User: An aspartate sits in a loop of a DUF2190 family protein from Eubacteriales, facing both chains of an antibody Fv. What surrounds it?

Target: MSKAAFWQRGESLDFTNATTDMIEANTVMTLGSRICVAGTDILPGETGSIHVAGVFAFPKGEGEITAGAEVYFSESDGMITSQAEGGVKAGFAVSGAAADDNKVLVKINA

Starting Fv: VH: QVQLVQSGAEVKKPGASVKVSCKASGYTFIPYYIHWVRQAPGQGLEWMGYIDTFDDATKYNEKFKGKATMTSDTSASTAYMELSSLRSDDTAVYYCARGTRKYKARMDYWGQGTTVTVSS VL: DIVMTQSPSTLSASVGDRVTITCKASQSIFRALAWYQQKPGKAPKLLISDASKLQSGVPSRFSGSGSGTEFTLTISSLQPDDFATYFCQQLYGRPLTFGQGTKLEIK

In silico complex, binder last:
Amino acid sequence: MSKAAFWQRGESLDFTNATTDMIEANTVMTLGSRICVAGTDILPGETGSIHVAGVFAFPKGEGEITAGAEVYFSESDGMITSQAEGGVKAGFAVSGAAADDNKVLVKINA
Amino acid sequence: QVQLVQSGAEVKKPGASVKVSCKASGYTFIPYYIHWVRQAPGQGLEWMGYIDTFDDATKYNEKFKGKATMTSDTSASTAYMELSSLRSDDTAVYYCARGTRKYKARMDYWGQGTTVTVSS
Amino acid sequence: DIVMTQSPSTLSASVGDRVTITCKASQSIFRALAWYQQKPGKAPKLLISDASKLQSGVPSRFSGSGSGTEFTLTISSLQPDDFATYFCQQLYGRPLTFGQGTKLEIK
Repeated sequence: MSKAAFWQRGESLDFTNATTDMIEANTVMTLGSRICVAGTDILPGETGSIHVAGVFAFPKGEGEITAGAEVYFSESDGMITSQAEGGVKAGFAVSGAAADDNKVLVKINA
Repeated sequence: QVQLVQSGAEVKKPGASVKVSCKASGYTFIPYYIHWVRQAPGQGLEWMGYIDTFDDATKYNEKFKGKATMTSDTSASTAYMELSSLRSDDTAVYYCARGTRKYKARMDYWGQGTTVTVSS
Repeated sequence: DIVMTQSPSTLSASVGDRVTITCKASQSIFRALAWYQQKPGKAPKLLISDASKLQSGVPSRFSGSGSGTEFTLTISSLQPDDFATYFCQQLYGRPLTFGQGTKLEIK
């Protein structure tokens, strides 16, 4: 069996902003095939904190989302949808959101 | 086409308040930021702050804390800025501007401006 | 606060001239700089972001360069529509700040 050692709890990770713009706190970003949420403002070239776990409120696309539904983040629209096409896996909806609601609560990376 | 249309010019006496509106069309209002920028007569541009239309979270330039109050009404796709306790040096043109989706500090579309004149 | 200083404050030029406007930041802002054009009585218009990225619909005679603390806006062949005031803006940190402006006038 491979050996492993405890490193950290891992609900937040260190992240270095390699872009030319400030990353504002609460910005939704991608980390490979998953999403994360900036925990602080992160200036270009600086290291800050990103959330990779937790429940967050997101802008919701069109349509009803039922509690427990698997949801995806549309990078092009900046919104959570129930459609996998063109989206990044985000997690599951912790409660339902009606078709005309503009927000949804998501437990990310679960 | 993205458009920001602001309310009309205002003339106010010192001590009054004014509320400027900025109605957005041609795009989905959330999750964009709306910035407010002022330009005093014959002077440059001065960033006042922004509001996140998703949750009404605000960031103010410290200079304008207590002077400006930024709000939004997502059902009307409209942002507001209220200036209180007006003084003559609050005379300026006030712009709203949209932050871009990915880089929210970049102001890609601007309203036409609202002239606020404060005189006795 | 990050202070943005433009030079010159006023520039007189003729149609067809190549003009250059300089913007200096009081600290390194990486490439987090935008340029705006403002005509009298009108709102500013975004020309360039990310120091050198031309906004859609902006003529190719406009270009931007620089990083760190010094940035330039260049108009390669001045047209009548280009007489305006130009502002740089840093996007590195809050408060967001603008240069004092450069008025480009017809000679």

Model: That is target Asp21, part of an acidic surface that includes Glu24 and Asp41. The Fv also covers a more hydrophobic patch around target Pro59. Every structure and effect described here comes from prediction, not measurement. HC and LC mark the binder's heavy and light chains, each numbered sequentially.

User: I'm thinking about HC P31V. Is it worth it?

Model: Probably, yes. A large gain in binding is predicted. In CDR-H1, HC Pro31 rests only on target Pro59, while valine also reaches Gly78 and Met79. Its small, branched side chain seems to cover this patch better. This variant becomes the incumbent, the design that further swaps build on.

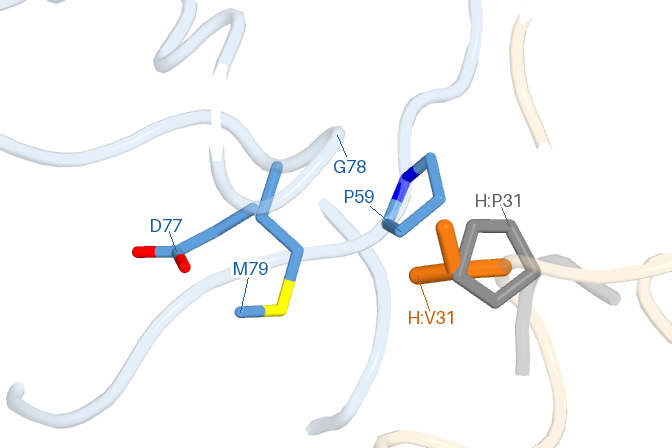
HC P31V with target Pro59, Asp77, Gly78 and Met79, showing the old side chain in gray, the new in orange and target residues in blue. Here and below, any dashes link polar atoms that lie close in one sampled model; the discussion ignores those that don't recur across predictions.

User: Would HC F54W bind any differently from the incumbent?

Model: Yes, far more weakly, by prediction. HC Phe54 in CDR-H2 nestles against target Ala57, Phe58, Pro59 and Lys103, with a backbone hydrogen bond to that lysine. With tryptophan, no reliable binding arrangement emerges, perhaps because the larger ring doesn't fit. Phenylalanine stays.

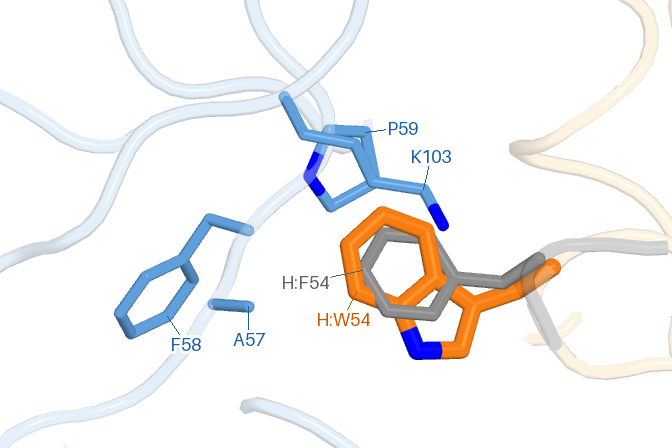
HC F54W with target Ala57, Phe58, Pro59 and Lys103.

User: Is HC R101N + HC K104T + LC R94N tolerated without loss of affinity?

Model: No, predicted affinity falls sharply. In the incumbent, HC Arg101 hydrogen-bonds to the backbone of target Glu75 and Ser76, HC Lys104 grazes target Glu24 and Thr27, and LC Arg94 forms salt bridges with target Glu24 and Asp41. The variant cannot be placed with confidence and is dropped. Removing so much positive charge opposite an acidic surface is a plausible cause, but no single swap can be blamed.

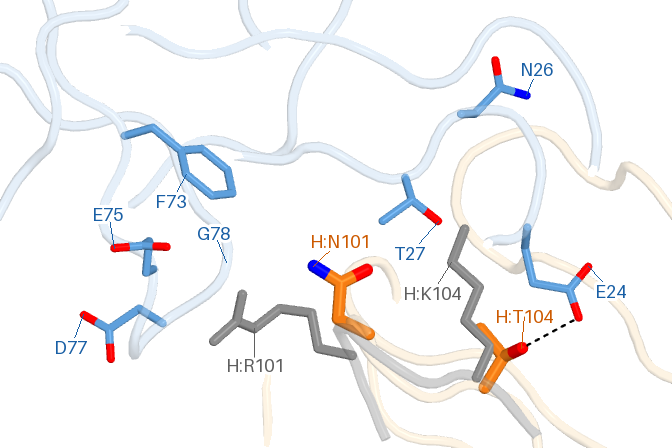
HC R101N + HC K104T with target residues including Glu24, Thr27, Glu75 and Asp77.

User: Suppose HC F54Y were introduced. What would happen?

Model: Binding is predicted to weaken greatly, so the incumbent stands. Tyrosine adds only a hydroxyl to the ring lying against target Ala57, Phe58 and Pro59, yet the complex no longer has a dependable pose. That spot may lack room for the hydroxyl, or a partner for it.

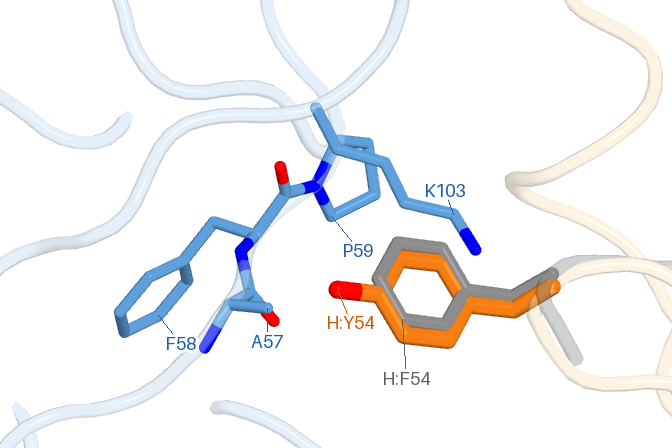
HC F54Y with target Ala57, Phe58, Pro59 and Lys103.

User: Is HC Y50P + HC R106H + LC A32V worth making?

Model: Not for binding; no real change is expected. HC Tyr50's hydrogen bond to target Glu24 and HC Arg106's salt bridge to target Asp21 disappear, while LC Val32, like the alanine, only skims the surface. The binder shifts, giving up some other contacts but gaining hydrogen bonds from HC Tyr33 to target Glu24 and from the HC Arg101 backbone to target Thr27. These may offset the losses. The incumbent stays.

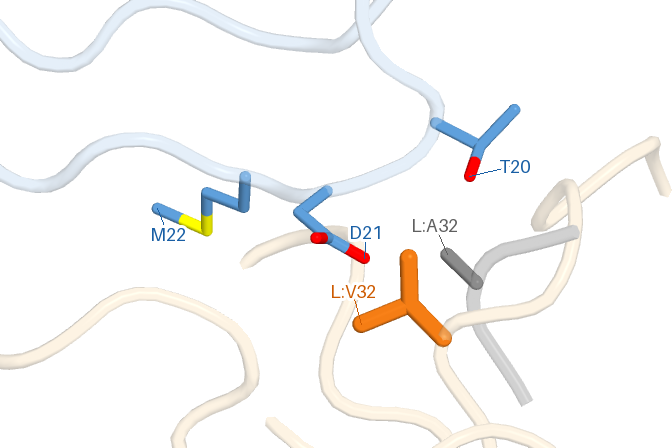
LC A32V with target Thr20, Asp21 and Met22.

User: Would HC I30D change how the Fv binds?

Model: Yes, it is predicted to bind much more weakly. HC Ile30 in CDR-H1 leans on target Pro59, Asn102 and Lys103, and aspartate leaves no trustworthy pose. Despite the nearby lysine, this position seems to need nonpolar contact, and partly burying a charge is costly. Isoleucine is kept.

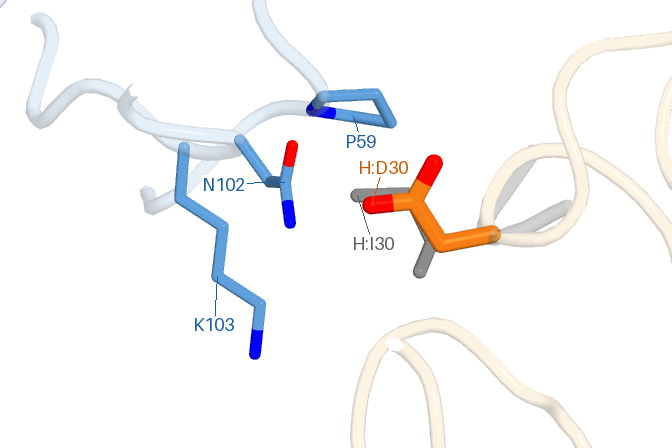
HC I30D with target Pro59, Asn102 and Lys103.

User: Can the binder take LC L91H without losing affinity?

Model: Yes, and predicted affinity even improves. LC Leu91 in CDR-L3 simply lies against target Asp21. Histidine keeps that contact and adds a hydrogen bond, which probably suits a carboxylate better than hydrocarbon does. Although HC Arg101 and LC Tyr92 lose some contacts, this variant becomes the incumbent.

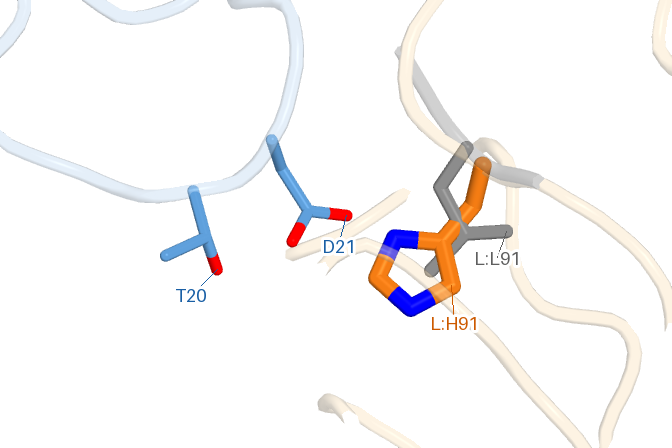
LC L91H with target Thr20 and Asp21.

User: What would happen with HC R101N + LC F30R + LC D50S?

Model: Binding is expected to improve. HC Asn101 in CDR-H3 hydrogen-bonds to the backbone of target Glu75 and Ser76, where the incumbent's arginine bonds only to Glu75. LC Arg30 settles onto target Pro44 and Gly45, whereas phenylalanine just brushes Pro44. LC Ser50 keeps the hydrogen bond to target Thr20 while removing a negative charge beside Asp21. LC His91 also gains a bond to the target's Thr20 backbone. All three swaps join the incumbent, though this comparison cannot divide the credit.

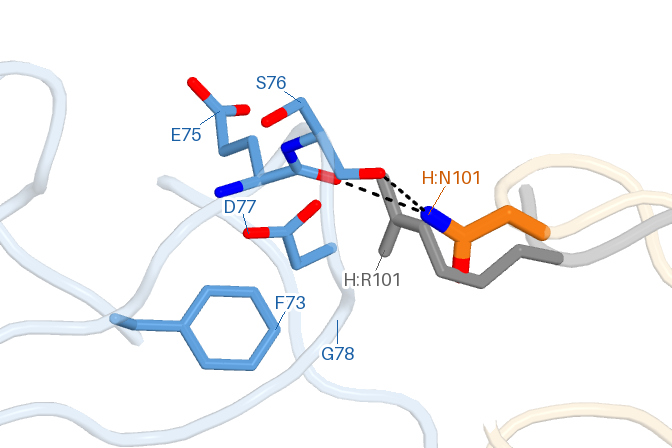
HC R101N with target Phe73, Glu75, Ser76, Asp77 and Gly78.

User: I'm considering HC R106D + LC R31H + LC S50N. Worth it?

Model: Probably not; binding is predicted to fall steeply. Aspartate loses HC Arg106's salt bridge to target Asp21 and hydrogen bond to Thr20. LC Asn50 gives up serine's bond to that threonine, while LC His31 still touches it. HC Asn101 loses its bonds to the target backbone too. Charge repulsion near target Asp21 may contribute, but the swaps aren't separated, and none is kept.

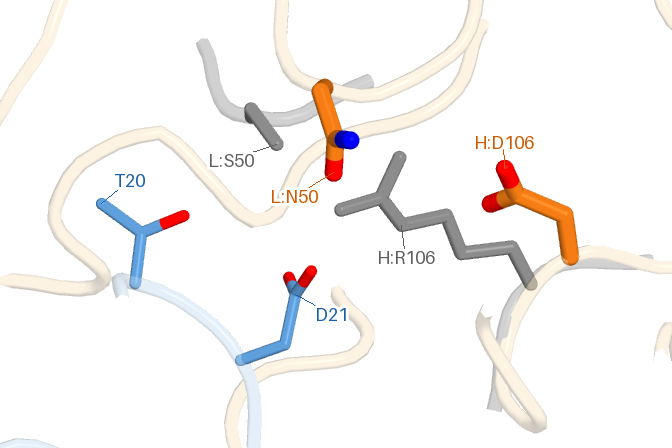
LC S50N + HC R106D with target Thr20 and Asp21.

User: Would LC S50D alone bind differently from the incumbent?

Model: Yes, more weakly in the prediction. Either residue at this CDR-L2 position hydrogen-bonds to target Thr20, but aspartate puts a like charge beside Asp21, and HC Asn101 and HC Tyr103 lose contacts. Repulsion is the likely cause, suggesting that serine contributes to the earlier three-swap gain. It stays.

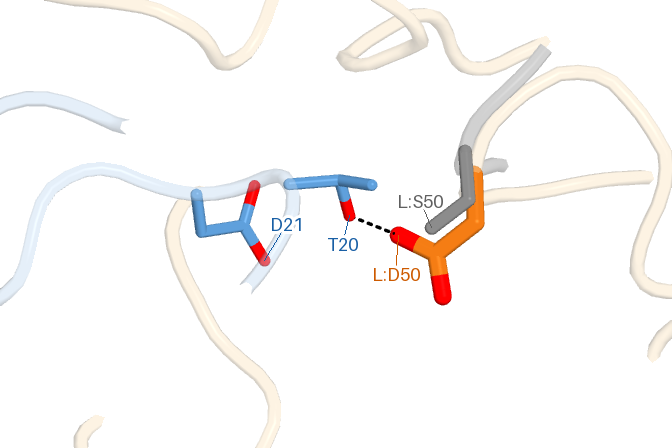
LC S50D with target Thr20 and Asp21.

User: Is HC V31W tolerated?

Model: No, a large loss of affinity is predicted. Tryptophan still meets target Pro59 and Met79 but trades Gly78 for Asp77, and HC Asn101 loses its hydrogen bonds to the neighboring target loop. Valine stays, apparently offering better coverage than proline without tryptophan's disruptive bulk.

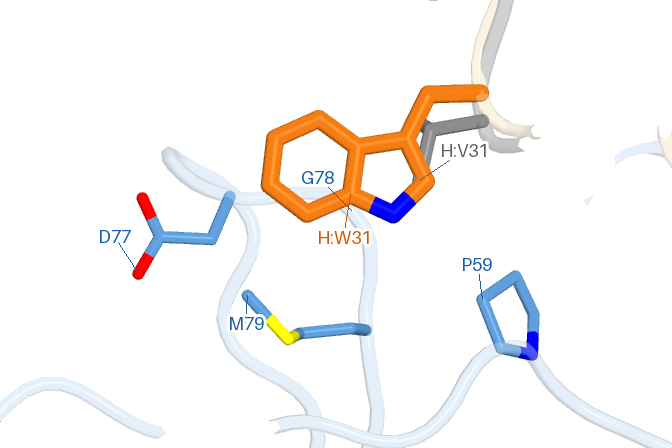
HC V31W with target Pro59, Asp77, Gly78 and Met79.

User: Suppose LC R31Y went in. What then?

Model: Little change in binding is expected. Arginine and tyrosine at this CDR-L1 position both rest against target Thr20, so the contact doesn't appear to need a charge. The incumbent is unchanged.

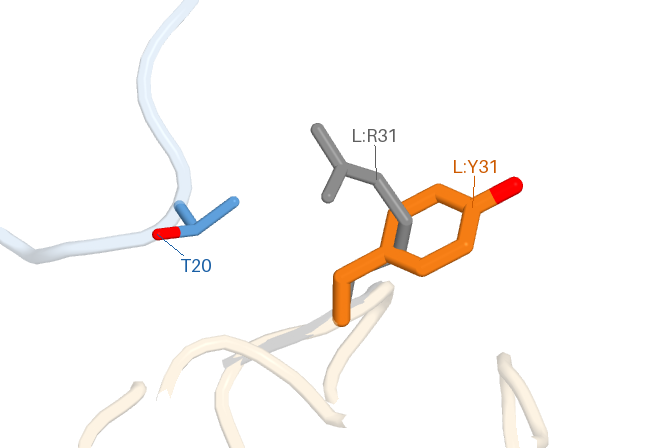
LC R31Y with target Thr20.

User: Is HC Y50F worth a try?

Model: Not for binding, which is predicted to stay about the same. This CDR-H2 ring remains against target Glu24 but loses its hydrogen bond. That bond seems to add little, perhaps because water serves the glutamate equally well. The incumbent keeps tyrosine.

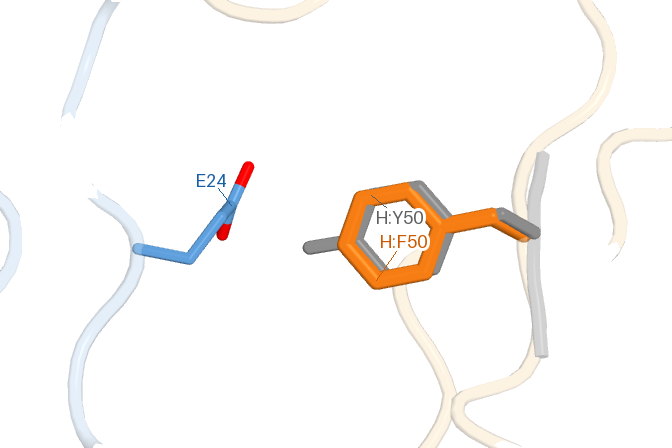
HC Y50F with target Glu24.

User: Would LC G93N make any difference?

Model: Essentially none to predicted binding. LC Gly93 in CDR-L3 hardly reaches target Met22 and Leu43. Asparagine makes fuller contact with Leu43, but a polar amide probably gains little from a nonpolar neighbor. Glycine stays.

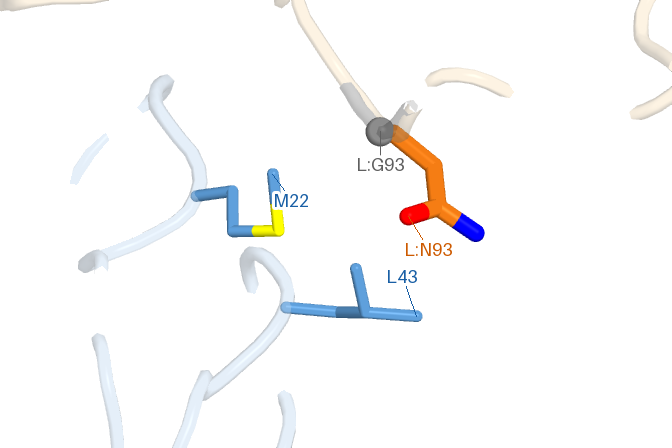
LC G93N with target Met22 and Leu43.

User: Is affinity preserved with HC F54D + HC Y103K + HC R106N?

Model: No, computed affinity drops heavily. HC Asp54 loses phenylalanine's hold on the patch around target Pro59, HC Lys103 loses tyrosine's contacts with target Thr19 and Asp21, and HC Asn106 merely grazes that aspartate, with no salt bridge. The binder shifts, and HC Thr28 and HC Ile30 lose contacts too. The earlier variants make HC Phe54's removal a suspect, though its share is unknown. The incumbent stands.

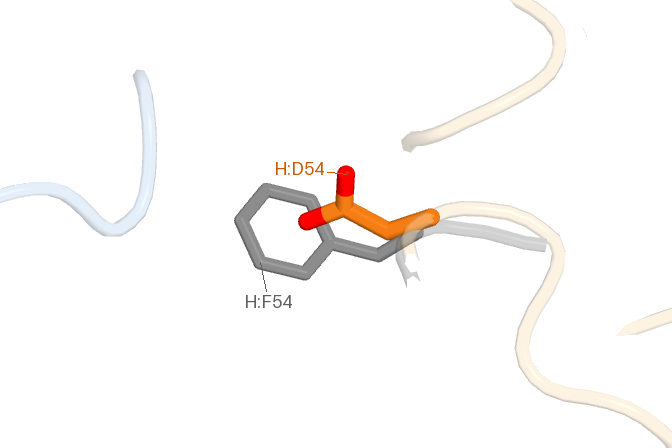
HC F54D, with the old binder laid onto the new pose and no target residue close enough to draw.

User: What would LC Y92F do to binding?

Model: Very little, according to the prediction. Either ring at this CDR-L3 position lies on target Leu43 and Pro44, so the hydroxyl looks dispensable. The incumbent keeps tyrosine.

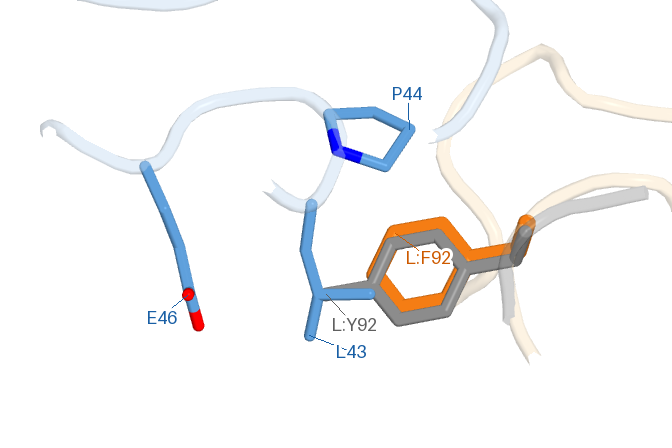
LC Y92F with target Leu43, Pro44 and Glu46.

User: Which design ranks highest, and what does this target want?

Model: The best variant carries HC P31V + HC R101N + LC F30R + LC D50S + LC L91H. It has a confidently modelled interface and is predicted to bind far better than the start.

Its sequence: VH: QVQLVQSGAEVKKPGASVKVSCKASGYTFIVYYIHWVRQAPGQGLEWMGYIDTFDDATKYNEKFKGKATMTSDTSASTAYMELSSLRSDDTAVYYCARGTNKYKARMDYWGQGTTVTVSS VL: DIVMTQSPSTLSASVGDRVTITCKASQSIRRALAWYQQKPGKAPKLLISSASKLQSGVPSRFSGSGSGTEFTLTISSLQPDDFATYFCQQHYGRPLTFGQGTKLEIK

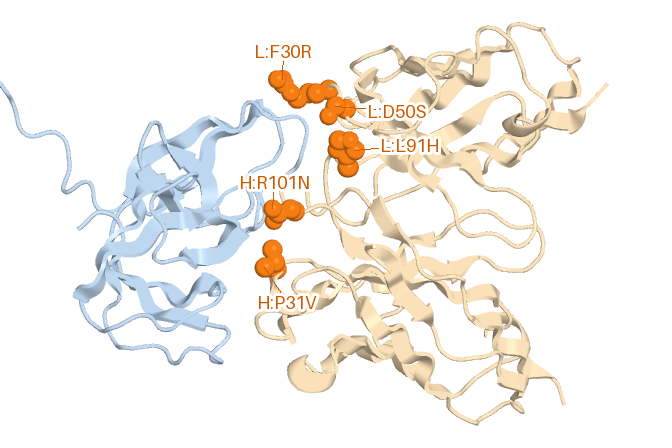
The whole final complex, with the target pale blue, the binder pale orange and side chains that differ from the start as orange spheres.

Around target Pro59, the predictions favor closely fitted nonpolar side chains: HC Ile30, HC Val31 and HC Phe54. At target Thr20 and Asp21, they favor hydrogen-bonding partners without negative charge, namely LC His91 and LC Ser50.

The best design also pairs HC Arg106 with target Asp21, LC Arg94 with target Glu24 and Asp41, and HC Asn101 with the target backbone at Glu75 and Ser76. These positions change only in combinations, so their individual worth is less certain. The hydroxyls of HC Tyr50 and LC Tyr92 appear optional, as does the charge of LC Arg31.

The predictions argue against aspartate in place of HC Ile30, tryptophan in place of HC Val31, a larger or hydroxylated ring in place of HC Phe54, and acidic side chains facing target Asp21.